Interviewer: A tryptophan on a target strand, with other aromatic residues nearby, marks this site on an Activator of HSP90 ATPase 1 family protein from Bacteroidota. The binder is a nanobody.

Target sequence: MDRTKIELEYIFRASPALLYTFFTTPAALVRWFCDEVDINGTTYTFVWSGSEEVAELVEDIENELVRFEFEDYEPGEYLELKMEKSPVTGETILTITDFCDADEVDDQRQLWDSQMKQLRQETGG

Starting nanobody: QVQLVESGGGLVQAGGSLRLSCAASGFVKGRAVMHWYRQAPGKEREWVAAINWNSGKTHYADSVKGRFTISRDNAKNTVYLQMNSLKPEDTAVYYCNVRYIFTPSDLNNYWGQGTQVTVSS

How should we read the trials?

Designer: Every structure and binding outcome here is computed, not measured. Numbering is sequential along each chain, with no antibody scheme.

Interviewer: In the binder's CDR1, G30 hydrogen-bonds through its backbone to target E104. If we make G30→S, do we lose affinity?

Designer: Yes, predicted affinity falls sharply. No reliable bound arrangement emerges, so contacts cannot explain the loss.

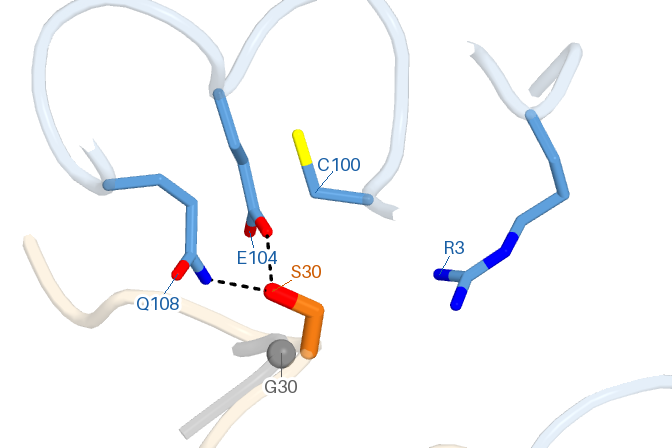
G30→S near target E104 and Q108, with the old side chain gray, the new one orange and target residues blue. In every panel, a dashed line is a polar contact in that particular model; only those that persist from model to model count as bonds in the text.

Interviewer: Would G30→N, at that same backbone contact, be preferred over the best design so far?

Designer: No, the starting design is predicted to bind better. Asparagine keeps the bond to target E104, hydrogen-bonds to R3 and the F99 backbone, and rests against C100. Glycine's backbone freedom may matter more than those additions.

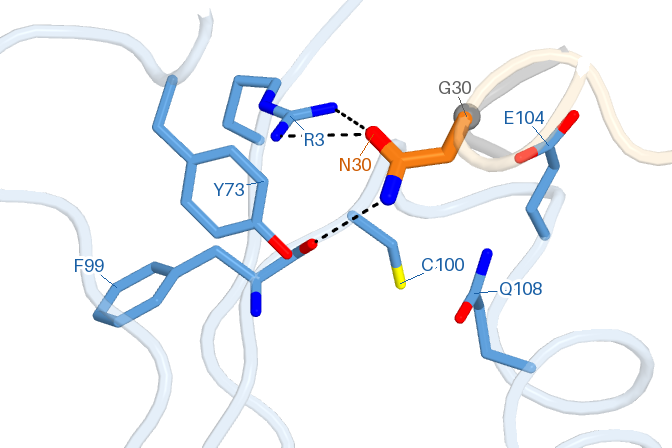
G30→N among target R3, F99, C100 and E104.

Interviewer: Binder F27 only grazes target E104. How does F27→R change binding?

Designer: It severely erodes predicted binding, leaving no dependable pose. So marginal a contact hardly explains that; perhaps the ring supports CDR1's shape.

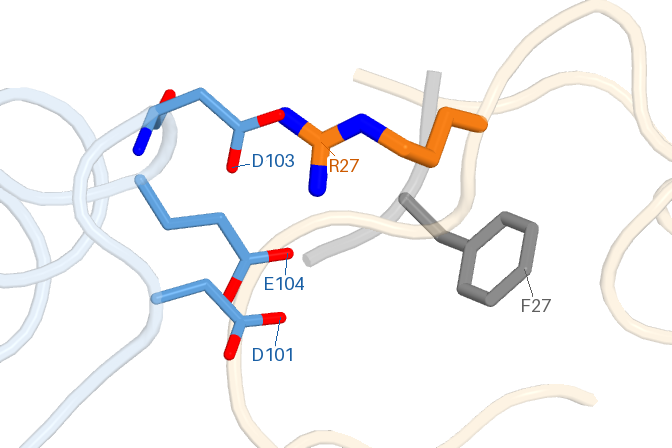
F27→R laid onto the earlier design's pose, near target D101, D103 and E104.

Interviewer: Binder R31 hydrogen-bonds to Q108 and Q115 on a target helix and lies against L111. With R31→L, is the binder less sticky?

Designer: Yes, far less in the prediction, and its placement is uncertain. Leucine's side chain cannot make those hydrogen bonds, a likely cost.

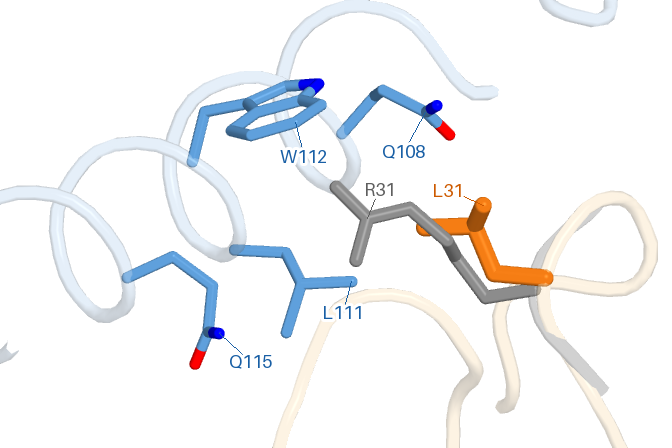
R31→L beside target Q108, L111 and Q115.

Interviewer: If we make R31→Y, facing those same glutamines, do we lose affinity?

Designer: Yes, computed affinity drops steeply, again without a trustworthy pose. Tyrosine can hydrogen-bond, but presumably lacks arginine's flexible reach and multiple donors.

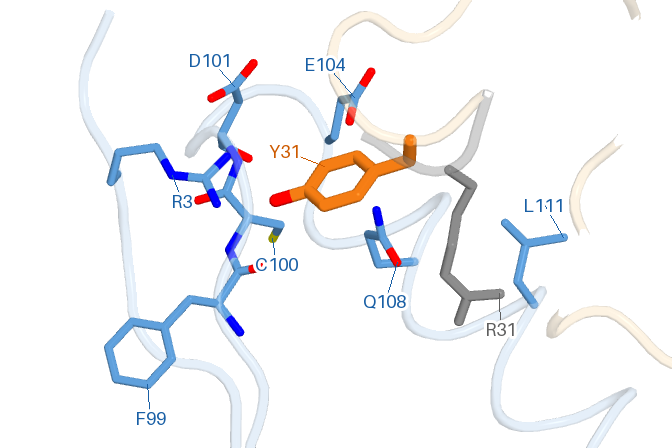
R31→Y laid onto the earlier design's pose, near target E104, Q108 and L111.

Interviewer: Binder V28 rests on target D107 and L111. Would V28→P be preferred?

Designer: No, the starting design is expected to bind far better. Proline retains only the D107 contact, and binder R31 loses its bond to target Q115. The constrained backbone may distort CDR1.

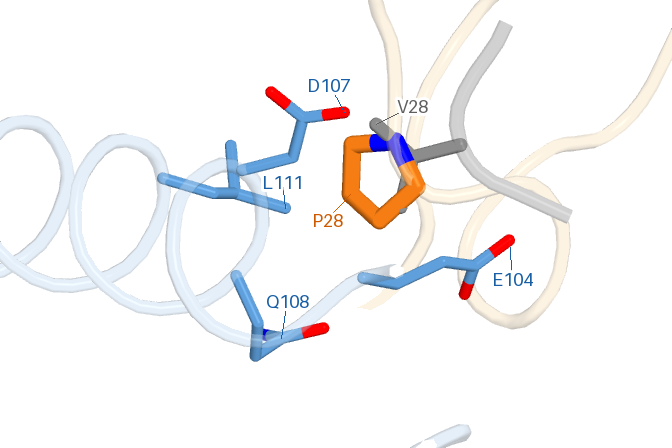
V28→P beside target D107 and L111.

Interviewer: In CDR3, F102 nestles among target F33, W48, F70, Y73, L79 and W112, its backbone bonded to Q115. Briefly, what does F102→Y do?

Designer: It weakens modelled binding. Tyrosine hydrogen-bonds to target E53 but leaves F33, L79, W112 and Q115. Binder R31 changes partners, and binder T103 and S105 lose backbone bonds. The hydroxyl probably suits this oily pocket poorly and displaces the loop.

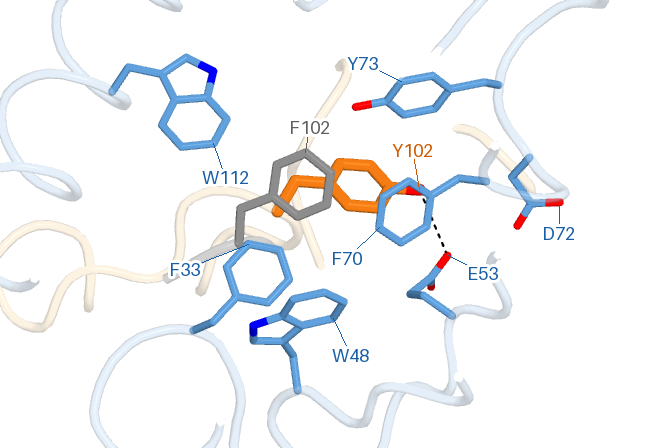
F102→Y among target F33, W48, E53, F70 and W112.

Interviewer: Binder T103 bonds through its backbone to target F33 and W48, and touches Q115. Does T103→Y make the binder less sticky?

Designer: Yes, it is predicted to be less sticky. Tyrosine keeps the F33 and Q115 contacts and adds a hydrogen bond to target S114, but the W48 bond disappears. Its bulk may shift the backbone.

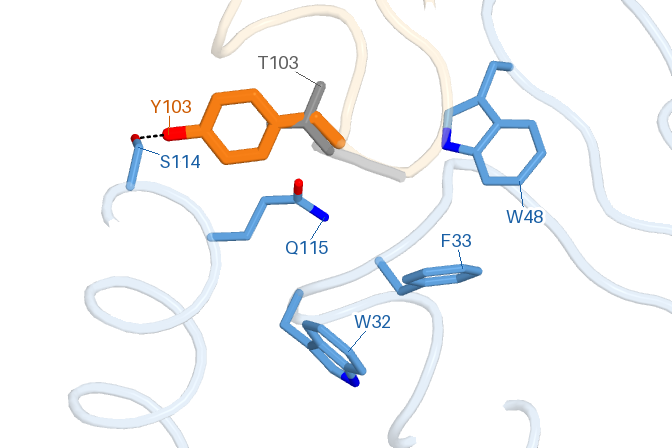
T103→Y near target F33, W48, S114 and Q115.

Interviewer: Back at binder G30 and its bond to target E104, does G30→L cost affinity?

Designer: Yes, predicted affinity falls a long way. Leucine touches target C100 but loses the E104 bond, and new contacts elsewhere do not compensate. This again suggests the loop needs glycine.

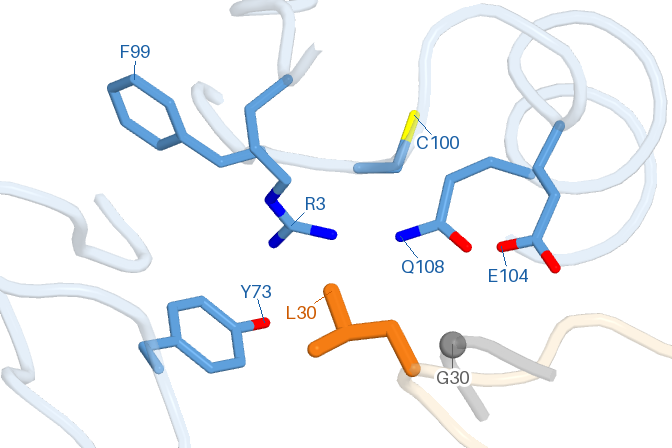
G30→L near target R3, C100 and E104.

Interviewer: V33, in CDR1, just brushes target S51 and E53. Would V33→L be preferred for engaging the target?

Designer: Yes, it is predicted to bind better and is carried forward. Leucine reaches target W48. Binder R99 also gains contact with W48 and a salt bridge to target D35, while binder S105 loses a bond to D35. The longer side chain probably fills spare room.

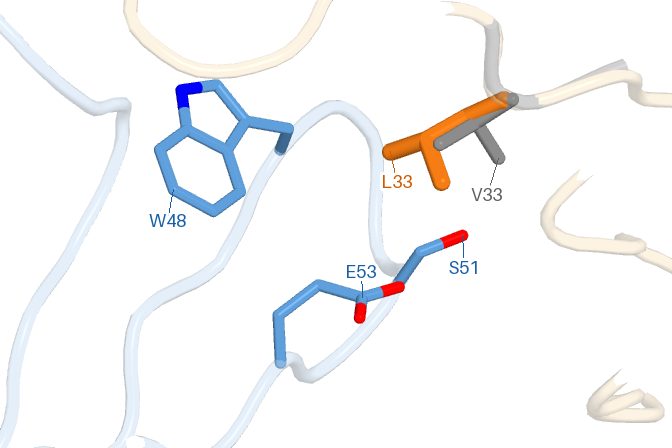
V33→L beside target W48, S51 and E53.

Interviewer: Binder F102 still occupies the target's aromatic pocket. How does F102→I change binding?

Designer: It greatly erodes computed binding, and no convincing pose remains. Taken with tyrosine, this suggests the pocket wants a ring that is both flat and nonpolar.

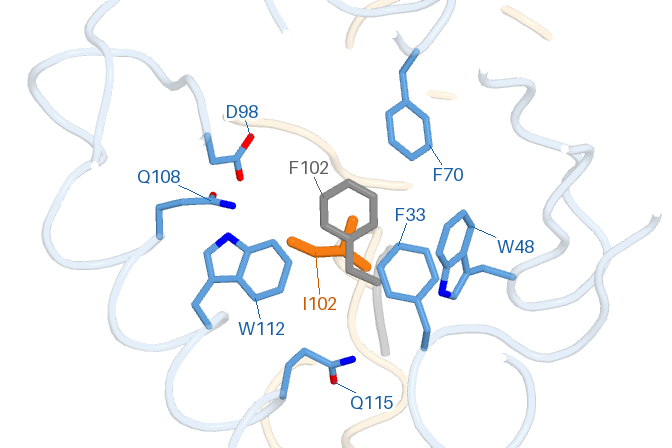
F102→I among target F33, W48, F70 and W112.

Interviewer: Binder L33 now leans on target W48. With L33→I, is the binder less sticky?

Designer: No, about equally sticky in the prediction. Isoleucine touches target S51 instead, and binder H35 meets target S49, perhaps an even trade. Leucine stays.

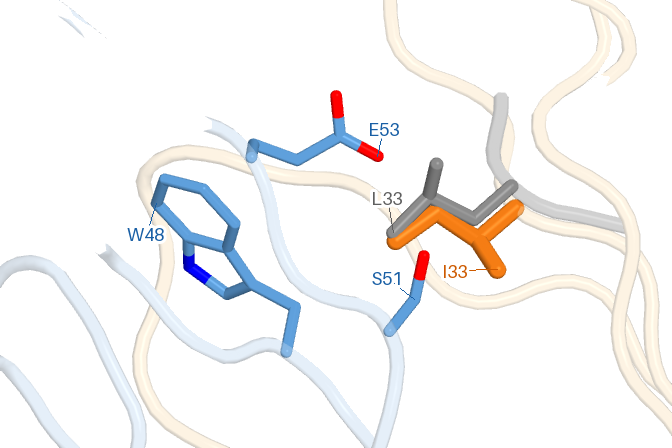
L33→I beside target W48, S51 and E53.

Interviewer: With L33 in place, binder G30 still bonds to target E104. If we make G30→L here, do we lose affinity?

Designer: Yes, modelled affinity falls, although the E104 bond survives, leucine touches target C100 and contacts form elsewhere. The contacts do not explain it; backbone strain might. Glycine stays.

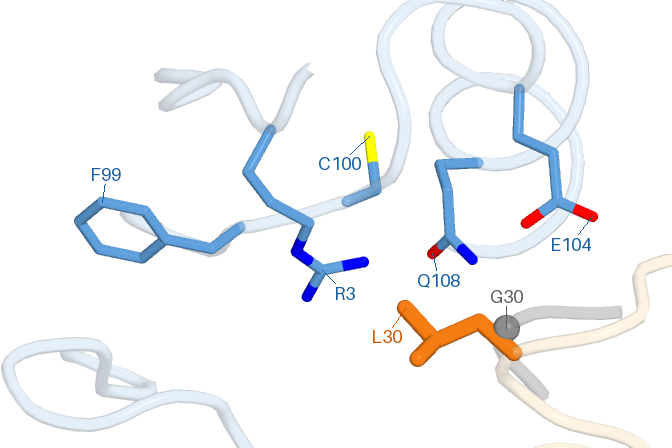
G30→L near target F99, C100 and E104.

Interviewer: R99, in CDR3, forms a salt bridge with target D35, lies against W48 and S49, and hydrogen-bonds to S49. Would R99→G be preferred over the best design so far?

Designer: Yes, it is expected to bind better, so we keep it. Glycine makes no lasting contact, but in the binder's framework Y37 now hydrogen-bonds to target S49 and W47 meets target G50. Binder R31 settles against target Q108, while binder T103 leaves Q115. Removing the bulky arginine may let the target loop approach the framework.

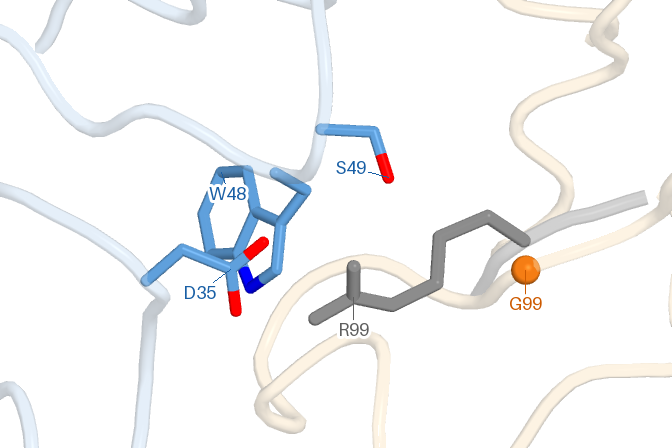
R99→G near target D35, W48 and S49.

Interviewer: Binder P104 sits against target W32, F33 and C34. What does P104→Y do to binding?

Designer: It weakens predicted binding drastically. Tyrosine keeps W32, touches the target's R31 and hydrogen-bonds to its Q118, but leaves F33 and C34. The framework contacts with target S49 and G50 also vanish. Compact, rigid proline probably keeps CDR3 seated.

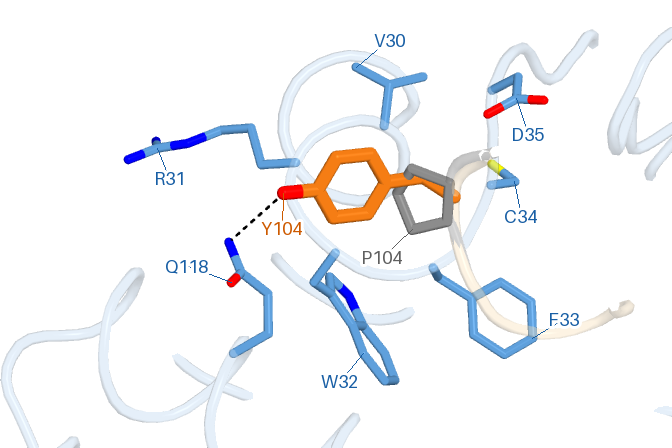
P104→Y among target R31, W32, F33, C34 and Q118.

Interviewer: Binder V28 still touches target D107 and L111. Does V28→P make this version less sticky?

Designer: Yes, less sticky as modelled. Proline holds both contacts, but binder K29 and G30 lose their backbone bonds to target E104. In both settings, proline seems to disturb its neighbours.

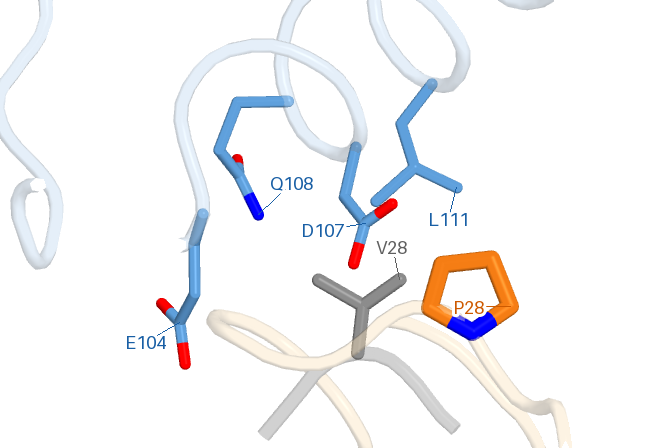
V28→P near target E104, D107 and L111.

Interviewer: Binder S105 hydrogen-bonds to target D35 and S49, and its backbone also bonds to D35. If we make S105→P, do we lose affinity?

Designer: Yes, predicted affinity plunges. Proline only skims D35, and binder Y37 and W47 lose their contacts. It has neither a hydroxyl nor a backbone NH to offer the aspartate, which likely accounts for the drop.

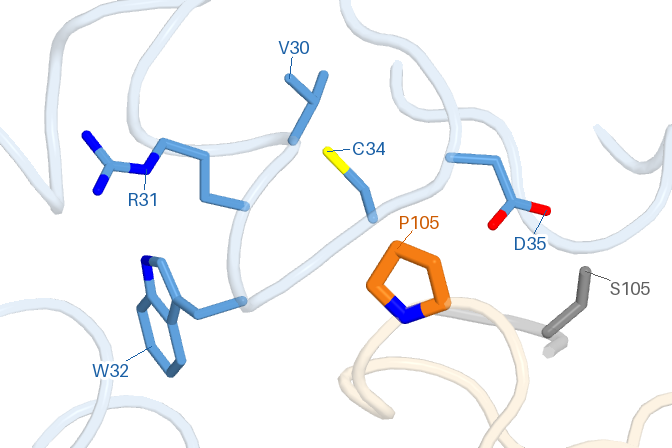
S105→P, with the old binder laid onto the new pose, near target W32, C34 and D35.

Interviewer: N54, in CDR2, has no stable contact with the target. Would N54→R be preferred?

Designer: Yes, it is predicted to bind better and is kept. Arginine forms a salt bridge with target E74 and hydrogen-bonds to the D72 backbone, while binder H35 gains a bond to target S51. Reaching this acidic loop apparently outweighs the nearby positive charge of target R3.

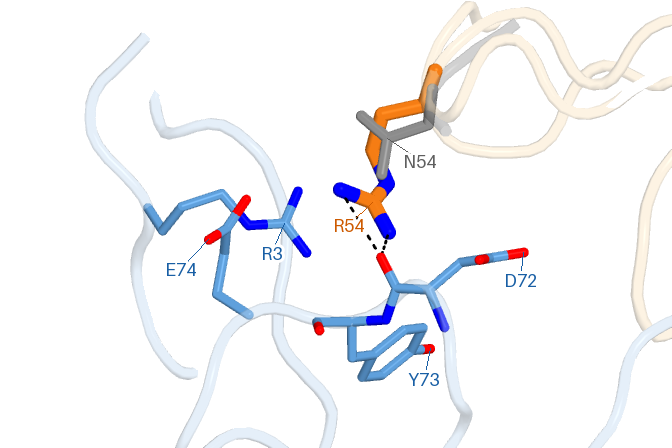
N54→R near target R3, D72 and E74.

Interviewer: Which design comes out best overall?

Designer: The one carrying V33→L/N54→R/R99→G, predicted to bind far better than the start, with a confidently modelled interface.

Final nanobody: QVQLVESGGGLVQAGGSLRLSCAASGFVKGRALMHWYRQAPGKEREWVAAINWRSGKTHYADSVKGRFTISRDNAKNTVYLQMNSLKPEDTAVYYCNVGYIFTPSDLNNYWGQGTQVTVSS

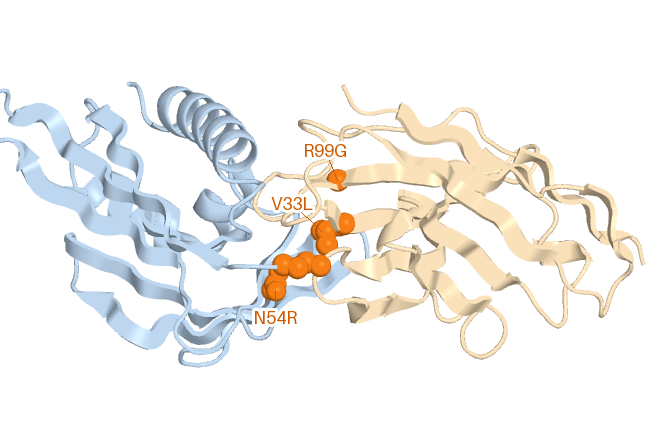
The final complex, with the target pale blue, the binder pale orange and side chains that differ from the start as orange spheres.

Interviewer: What does this target want from a binder?

Designer: The predictions favor a plain aromatic ring at binder position 102, in the pocket formed by target F33, W48, F70, L79 and W112. Beside it, binder T103 pairs with the target backbone, P104 supplies a compact fit, and S105 donates hydrogen bonds to target D35. In CDR1 they favor keeping F27, V28 and a flexible G30, with R31 reaching the target helix's glutamines.

Around that core, they favor leucine or isoleucine at binder position 33, glycine at 99 to leave room for the target's S49 loop, and arginine at 54 facing target E74. They disfavor proline at binder positions 28 and 105, tyrosine at 102 through 104, and every replacement tried at 30 and 31. Extra contacts alone are a poor guide: several edits add them yet weaken predicted binding, while removing a well-connected arginine improves it.